Scientist: The target is a bacterial YdhG-like domain-containing protein, with this sequence: MPESDAAIAGRIHELVAEHAPQLTPKTWYSQPAYANKEGKVILFVESAAKFKTRYCTLGFSEDAALDDGEIWPTSFAVISVTAAVEKKIADLIVRAAG

The starting design is a 64-residue minibinder: SLNMTKEEAIKEYVEIMTNLFTGVGEYTEEKADFLVEADKLFTEADQDYIDAEVQRGIAEYYAQ

Predicted structure:
Amino acid sequence: MPESDAAIAGRIHELVAEHAPQLTPKTWYSQPAYANKEGKVILFVESAAKFKTRYCTLGFSEDAALDDGEIWPTSFAVISVTAAVEKKIADLIVRAAG
Amino acid sequence: SLNMTKEEAIKEYVEIMTNLFTGVGEYTEEKADFLVEADKLFTEADQDYIDAEVQRGIAEYYAQ
Repeated sequence: MPESDAAIAGRIHELVAEHAPQLTPKTWYSQPAYANKEGKVILFVESAAKFKTRYCTLGFSEDAALDDGEIWPTSFAVISVTAAVEKKIADLIVRAAG
Repeated sequence: SLNMTKEEAIKEYVEIMTNLFTGVGEYTEEKADFLVEADKLFTEADQDYIDAEVQRGIAEYYAQ
């Protein structure tokens, strides 16, 4: 059973505050988002309920520092934030924030 | 249906998002459901206003 939108978004917020405190939380298209010092949104969280999907989305903008050759992922489905998932998300957050 | 004015929905939205970003209280499914429904009422200008008010709320929280 997937965790709730609130549980996932809340946990992601905590991970951003912990691992990339230089990012500024803000709302963006009525979503939680996290911007760099230039005001560019780096990552955002899409609720499953709002978008009618079976997962929350952890999304990364073009300003996220995730470049890796000629192809790299920028959107991730999240259905639960287990300890293993937290480690993966934390790594993504740190890399994206640069 | 929210059974409230748009102005009331904006105020509640700002409070919920400010509290999420400052760790005040618990971010519950009821609050997340409210955000989804309230968002349907908002224009782009409303969204800009909400963000400005959330930023002000965060700043006030940490200034205490």

Where does it sit?

Colleague: Across target strands that include Lys26, Thr27 and Pro32, the loop bearing Tyr29 and Ser30, and the neighbouring helices. All structures and effects on binding here are computed predictions, not measurements.

Scientist: How would Asp39Arg in the binder change the interaction with the target?

Colleague: It is predicted to weaken it. Asp39, on helix 2, hydrogen-bonds to target Ser30 and forms a salt bridge with Lys50. Arginine loses both and rests against target Gln31, probably because a positive charge is unwelcome near lysine. Asp39 stays.

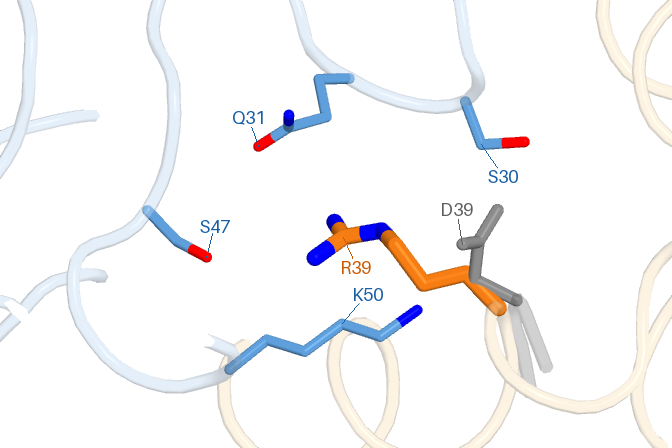
Asp39Arg, with the old side chain in gray, the new one in orange, and target Ser30, Gln31, Ser47 and Lys50 in blue. The close-ups each come from a single predicted structure, whose polar contacts are dashed; the text goes by what most predictions agree on, which may be fewer bonds.

Scientist: Is binding impaired by Ala32Ser?

Colleague: Not at all; predicted binding is greatly enhanced, and the mutation is carried forward. Either residue at this helix 2 position touches target Ala6. Elsewhere, binder Val36 gains contact with target Ala49, while binder Tyr13 stops packing against target Ser30. These small changes don't explain so large a gain.

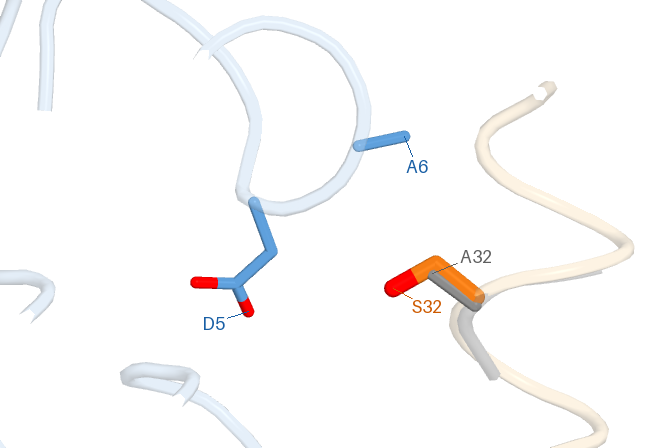
Ala32Ser beside target Asp5 and Ala6.

Scientist: What does Asp51Arg do to the strength of the complex?

Colleague: Weakens it severely in the prediction, so Asp51 stays. From helix 3, the aspartate forms a salt bridge with target Lys26 and hydrogen-bonds to Thr27's backbone and side chain. The variant can't be placed reliably, but reversing the charge plausibly disrupts that network.

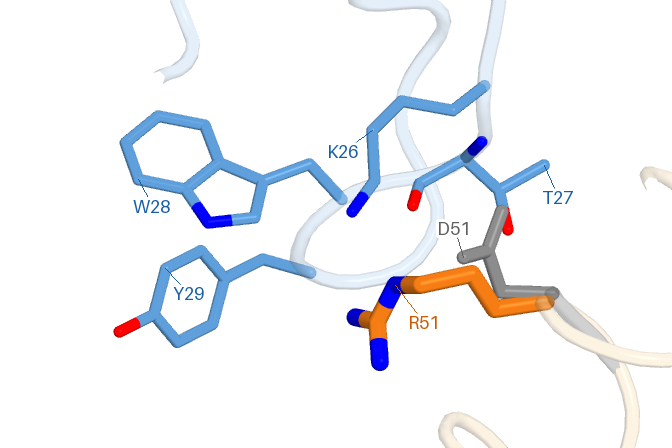
Asp51Arg laid onto the earlier design's pose, with target Lys26, Thr27, Trp28 and Tyr29.

Scientist: How would Gln47Ser change the interaction?

Colleague: It is expected to weaken it greatly. Gln47, on helix 3, lies against target Tyr29 and hydrogen-bonds to Ser30. Serine makes no lasting target contact, presumably because it is too short, so glutamine remains.

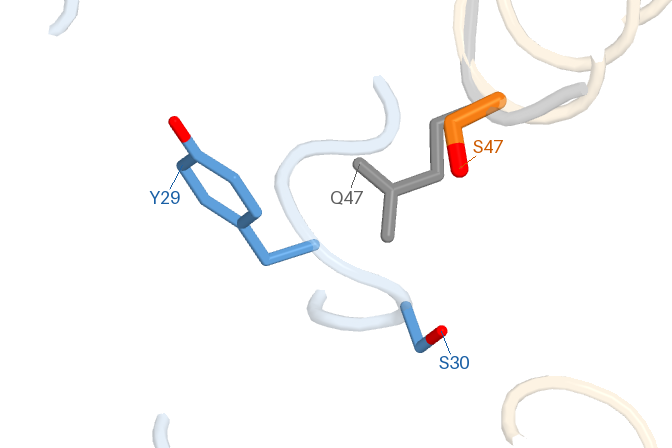
Gln47Ser with target Tyr29 and Ser30.

Scientist: Is binding impaired by Leu35Gly?

Colleague: No, modelled binding improves, and Gly35 joins Ser32 in the best design so far. Neither leucine nor glycine at this helix 2 position consistently touches the target. However, binder Tyr13 and Gln47 now nestle against target Ser30, and Gln47 hydrogen-bonds to its backbone. Removing bulk may let them settle closer, even though glycine usually destabilizes helices.

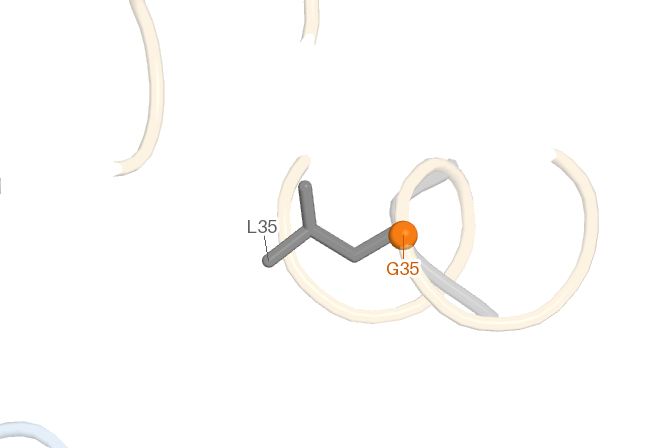
Leu35Gly, with no target residue close enough to be drawn.

Scientist: What does Tyr27Phe do to the strength of the complex?

Colleague: Nothing notable is predicted, and tyrosine stays. This binder loop residue touches target Ala6, while phenylalanine touches both Ala6 and Ala9. The hydroxyl seems dispensable against these small nonpolar side chains.

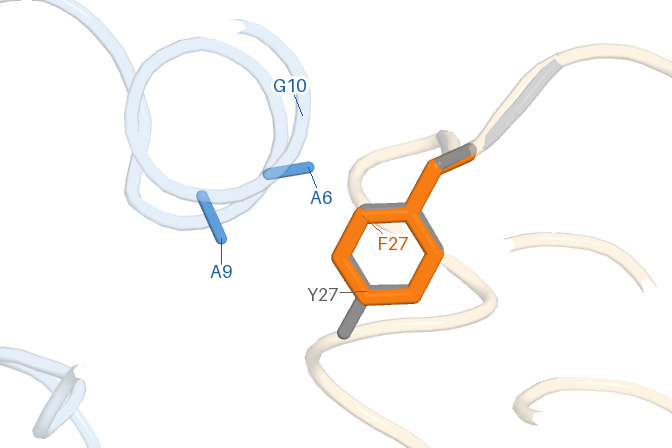
Tyr27Phe near target Ala6, Ala9 and Gly10.

Scientist: How would Tyr27Leu change the interaction?

Colleague: It would weaken it, by the prediction, so it isn't kept. Leucine still meets target Ala6, but the backbone of binder Phe21 loses its hydrogen bond to target His13. An aromatic ring may support the loop and adjoining helix better than a branched side chain does.

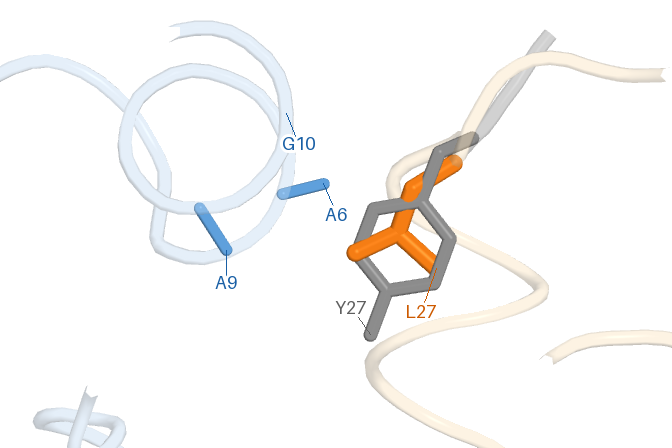
Tyr27Leu near target Ala6, Ala9 and Gly10.

Scientist: Is binding impaired by Glu29Tyr?

Colleague: Yes, predicted binding is badly impaired, and Glu29 stays. This helix 2 glutamate only grazes target Ser4 and Ala6, and tyrosine just brushes Ala49, but the whole binder shifts. Binder Tyr13 gains contact with target Thr27, and binder Met17 with target Ser30 and Gln31. Meanwhile, Tyr13 loses its hydrogen bond to Ser30's backbone, and target His13 loses both its contact with binder Leu20 and its hydrogen bond to Phe21's backbone.

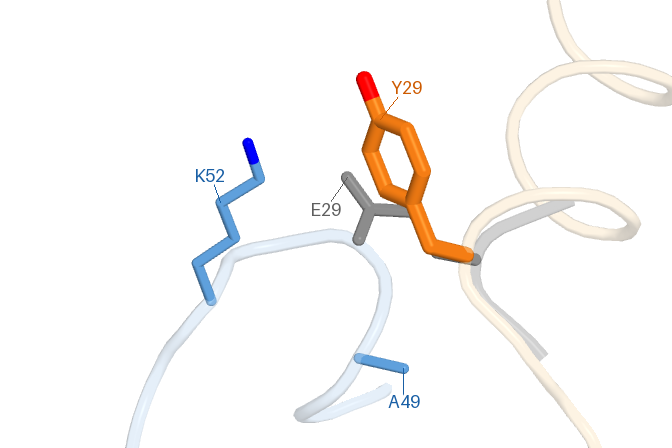
Glu29Tyr, with the old binder laid onto the new pose, near target Ala49 and Lys52.

Scientist: What does Gln55Ile do to the strength of the complex?

Colleague: Strengthens it in the prediction, so it is carried forward with Ser32 and Gly35. Gln55, on helix 3, hydrogen-bonds to the backbone of target Pro25. Isoleucine instead packs against Thr24 and Pro25, whose methyl group and ring plausibly suit a nonpolar partner. The binder also shifts, with the same gains and losses elsewhere as for Glu29Tyr, so that rearrangement alone explains neither outcome.

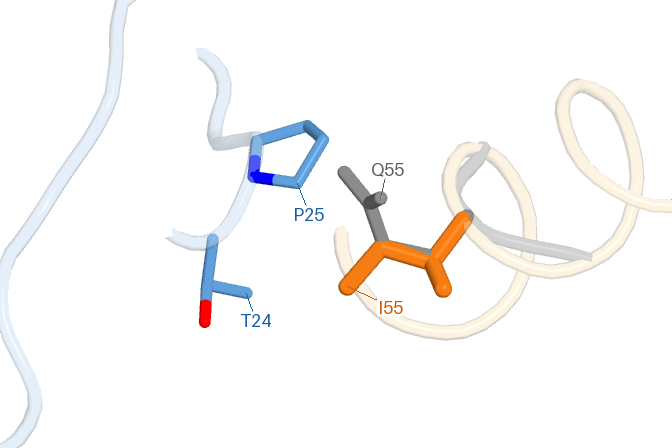
Gln55Ile, with the old binder laid onto the new pose, beside target Thr24 and Pro25.

Scientist: How would Ile55Phe change the interaction?

Colleague: It likely wouldn't change predicted binding, so isoleucine remains. Phenylalanine keeps the contact with target Pro25 and loses Thr24. Aromatic rings often sit well against proline, which may make up the difference.

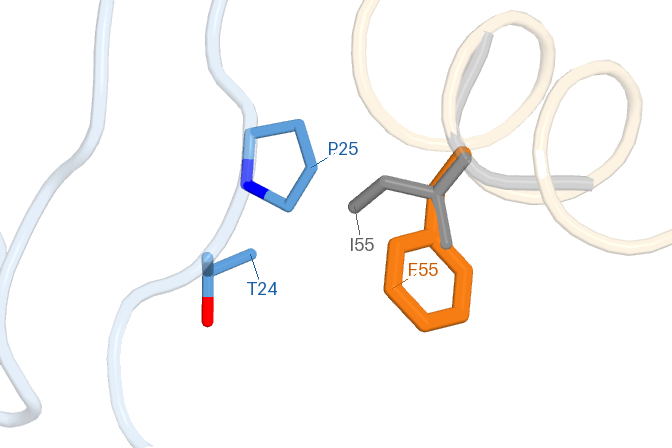
Ile55Phe beside target Thr24 and Pro25.

Scientist: Is binding impaired by Glu29Ile?

Colleague: Yes, severely, according to the prediction. In the shifted pose, binder Glu29 touches target Ala49 and forms a salt bridge with Lys52, whereas isoleucine holds no stable contact. Binder Gly35 gains a backbone hydrogen bond to target Ser30, and binder Asp51 a salt bridge with target Lys26, but binder Leu20 and Tyr27 lose contacts. The charge pair with Lys52 probably matters, and glutamate stays.

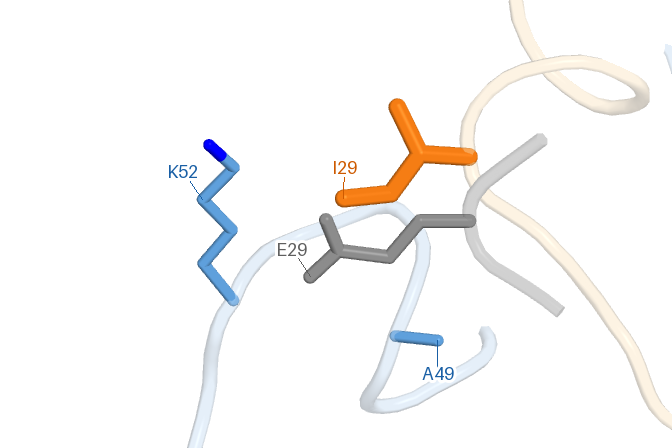
Glu29Ile with target Ala49 and Lys52.

Scientist: What does Tyr27Arg do to the strength of the complex?

Colleague: Greatly weakens the modelled complex, so Tyr27 is retained. The tyrosine now lies against target Asp5, Ser47 and Ala49 and hydrogen-bonds to Gln31. Arginine keeps only Asp5 of these and bonds to Ser30's backbone, while binder Phe21 loses contact with target Lys26. Binder Tyr13 and Asp51 gain polar contacts, but these apparently can't replace the ring's packing.

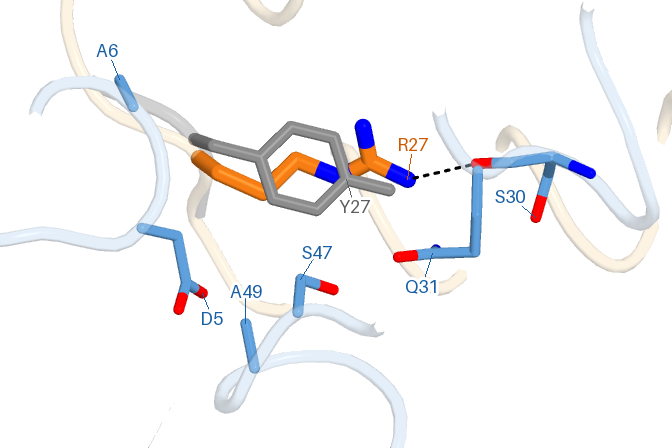
Tyr27Arg among target Asp5, Ser30, Gln31, Ser47 and Ala49.

Scientist: How would Val36Pro change the interaction?

Colleague: It is predicted to weaken it sharply, so valine stays. Val36 leans on target Lys50, while proline only skims Ser30 and Lys50. Binder Phe21 and Glu29 also lose their respective contacts with target Lys26 and Ala49. Proline lacks the backbone amide hydrogen that a helix uses, so it may distort helix 2.

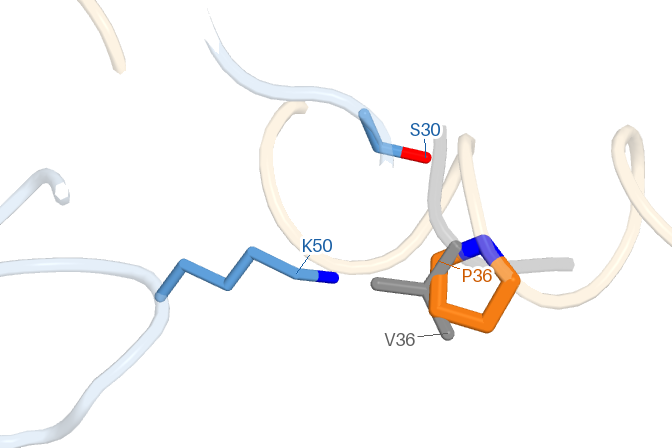
Val36Pro with target Ser30 and Lys50.

Scientist: Is binding impaired by Ile55Arg?

Colleague: No, it's expected to be preserved, though without a gain isoleucine stays. Arginine still packs against target Thr24 and trades packing on Pro25 for a hydrogen bond to its backbone. Its long carbon stem may stand in for a nonpolar side chain.

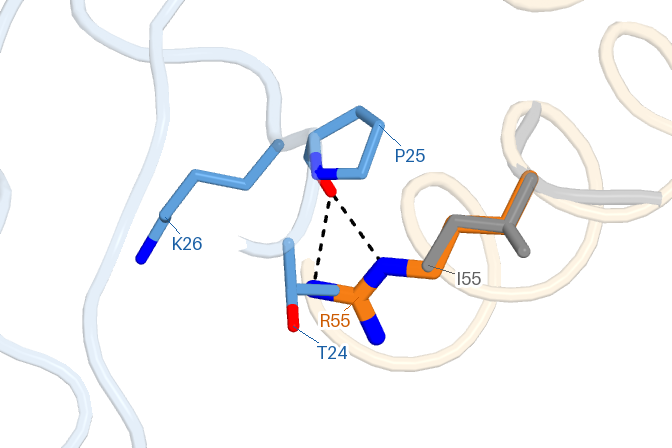
Ile55Arg beside target Thr24, Pro25 and Lys26.

Scientist: What does Gln47Asp do to the strength of the complex?

Colleague: Weakens it greatly in the prediction, and Gln47 remains. In the current pose, glutamine hydrogen-bonds to target Thr27. The variant has no trustworthy placement, so its contacts are unknown. Aspartate, like serine, may lack the reach, and it also adds negative charge near binder Asp51.

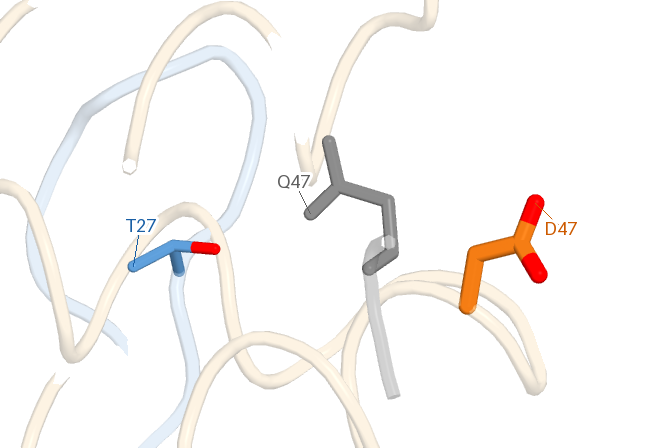
Gln47Asp laid onto the earlier design's pose, with target Thr27.

Scientist: How would Tyr27Phe change the interaction in the shifted pose?

Colleague: Predicted binding likely wouldn't change, so tyrosine stays. Phenylalanine keeps the packing against target Asp5, Ser47 and Ala49 and gives up the hydrogen bond to Gln31. In both poses, the ring appears to matter more than the hydroxyl.

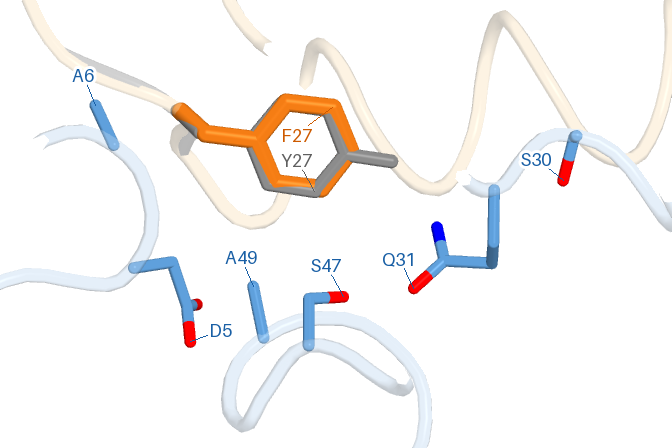
Tyr27Phe among target Asp5, Gln31, Ser47 and Ala49.

Scientist: Which design is best overall?

Colleague: Ala32Ser+Leu35Gly+Gln55Ile, which has a confidently modelled interface and is predicted to bind far better than the start. Its sequence is: SLNMTKEEAIKEYVEIMTNLFTGVGEYTEEKSDFGVEADKLFTEADQDYIDAEVIRGIAEYYAQ

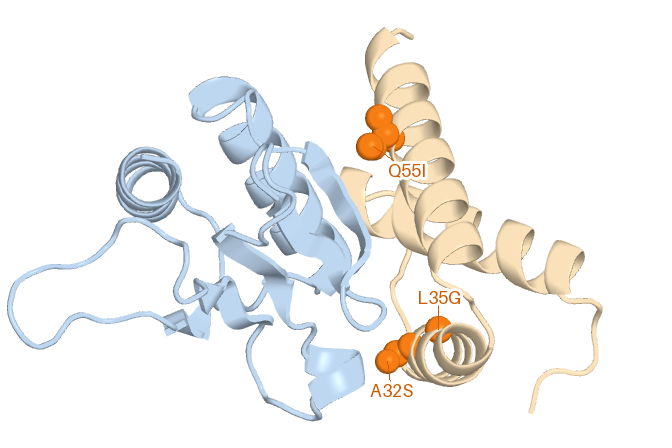
The whole final complex, with the target in pale blue, the binder in pale orange and the side chains that differ from the start as orange spheres.

Scientist: So what does this target want from a binder?

Colleague: The predictions favor acidic residues facing its lysines: binder Asp51 by target Lys26 and Thr27, Glu29 by Lys52 and, at least in the starting pose, Asp39 by Lys50. On the binder, they also favor glutamine's reach at 47, an aromatic ring at 27 and valine at 36. Position 55 is more tolerant, with isoleucine, phenylalanine and arginine faring alike near target Thr24 and Pro25. Serine at 32 and glycine at 35 are favored for less clear reasons.

Binder Tyr13, Met17, Leu20 and Phe21 form a largely nonpolar face around target Thr27 and Pro32, and binder Ile58 and Tyr62 cover target His13, though no variant tests these positions. The predictions argue against arginine at 27, 39 or 51, leucine at 27, shorter side chains at 47, tyrosine or isoleucine at 29, and proline at 36.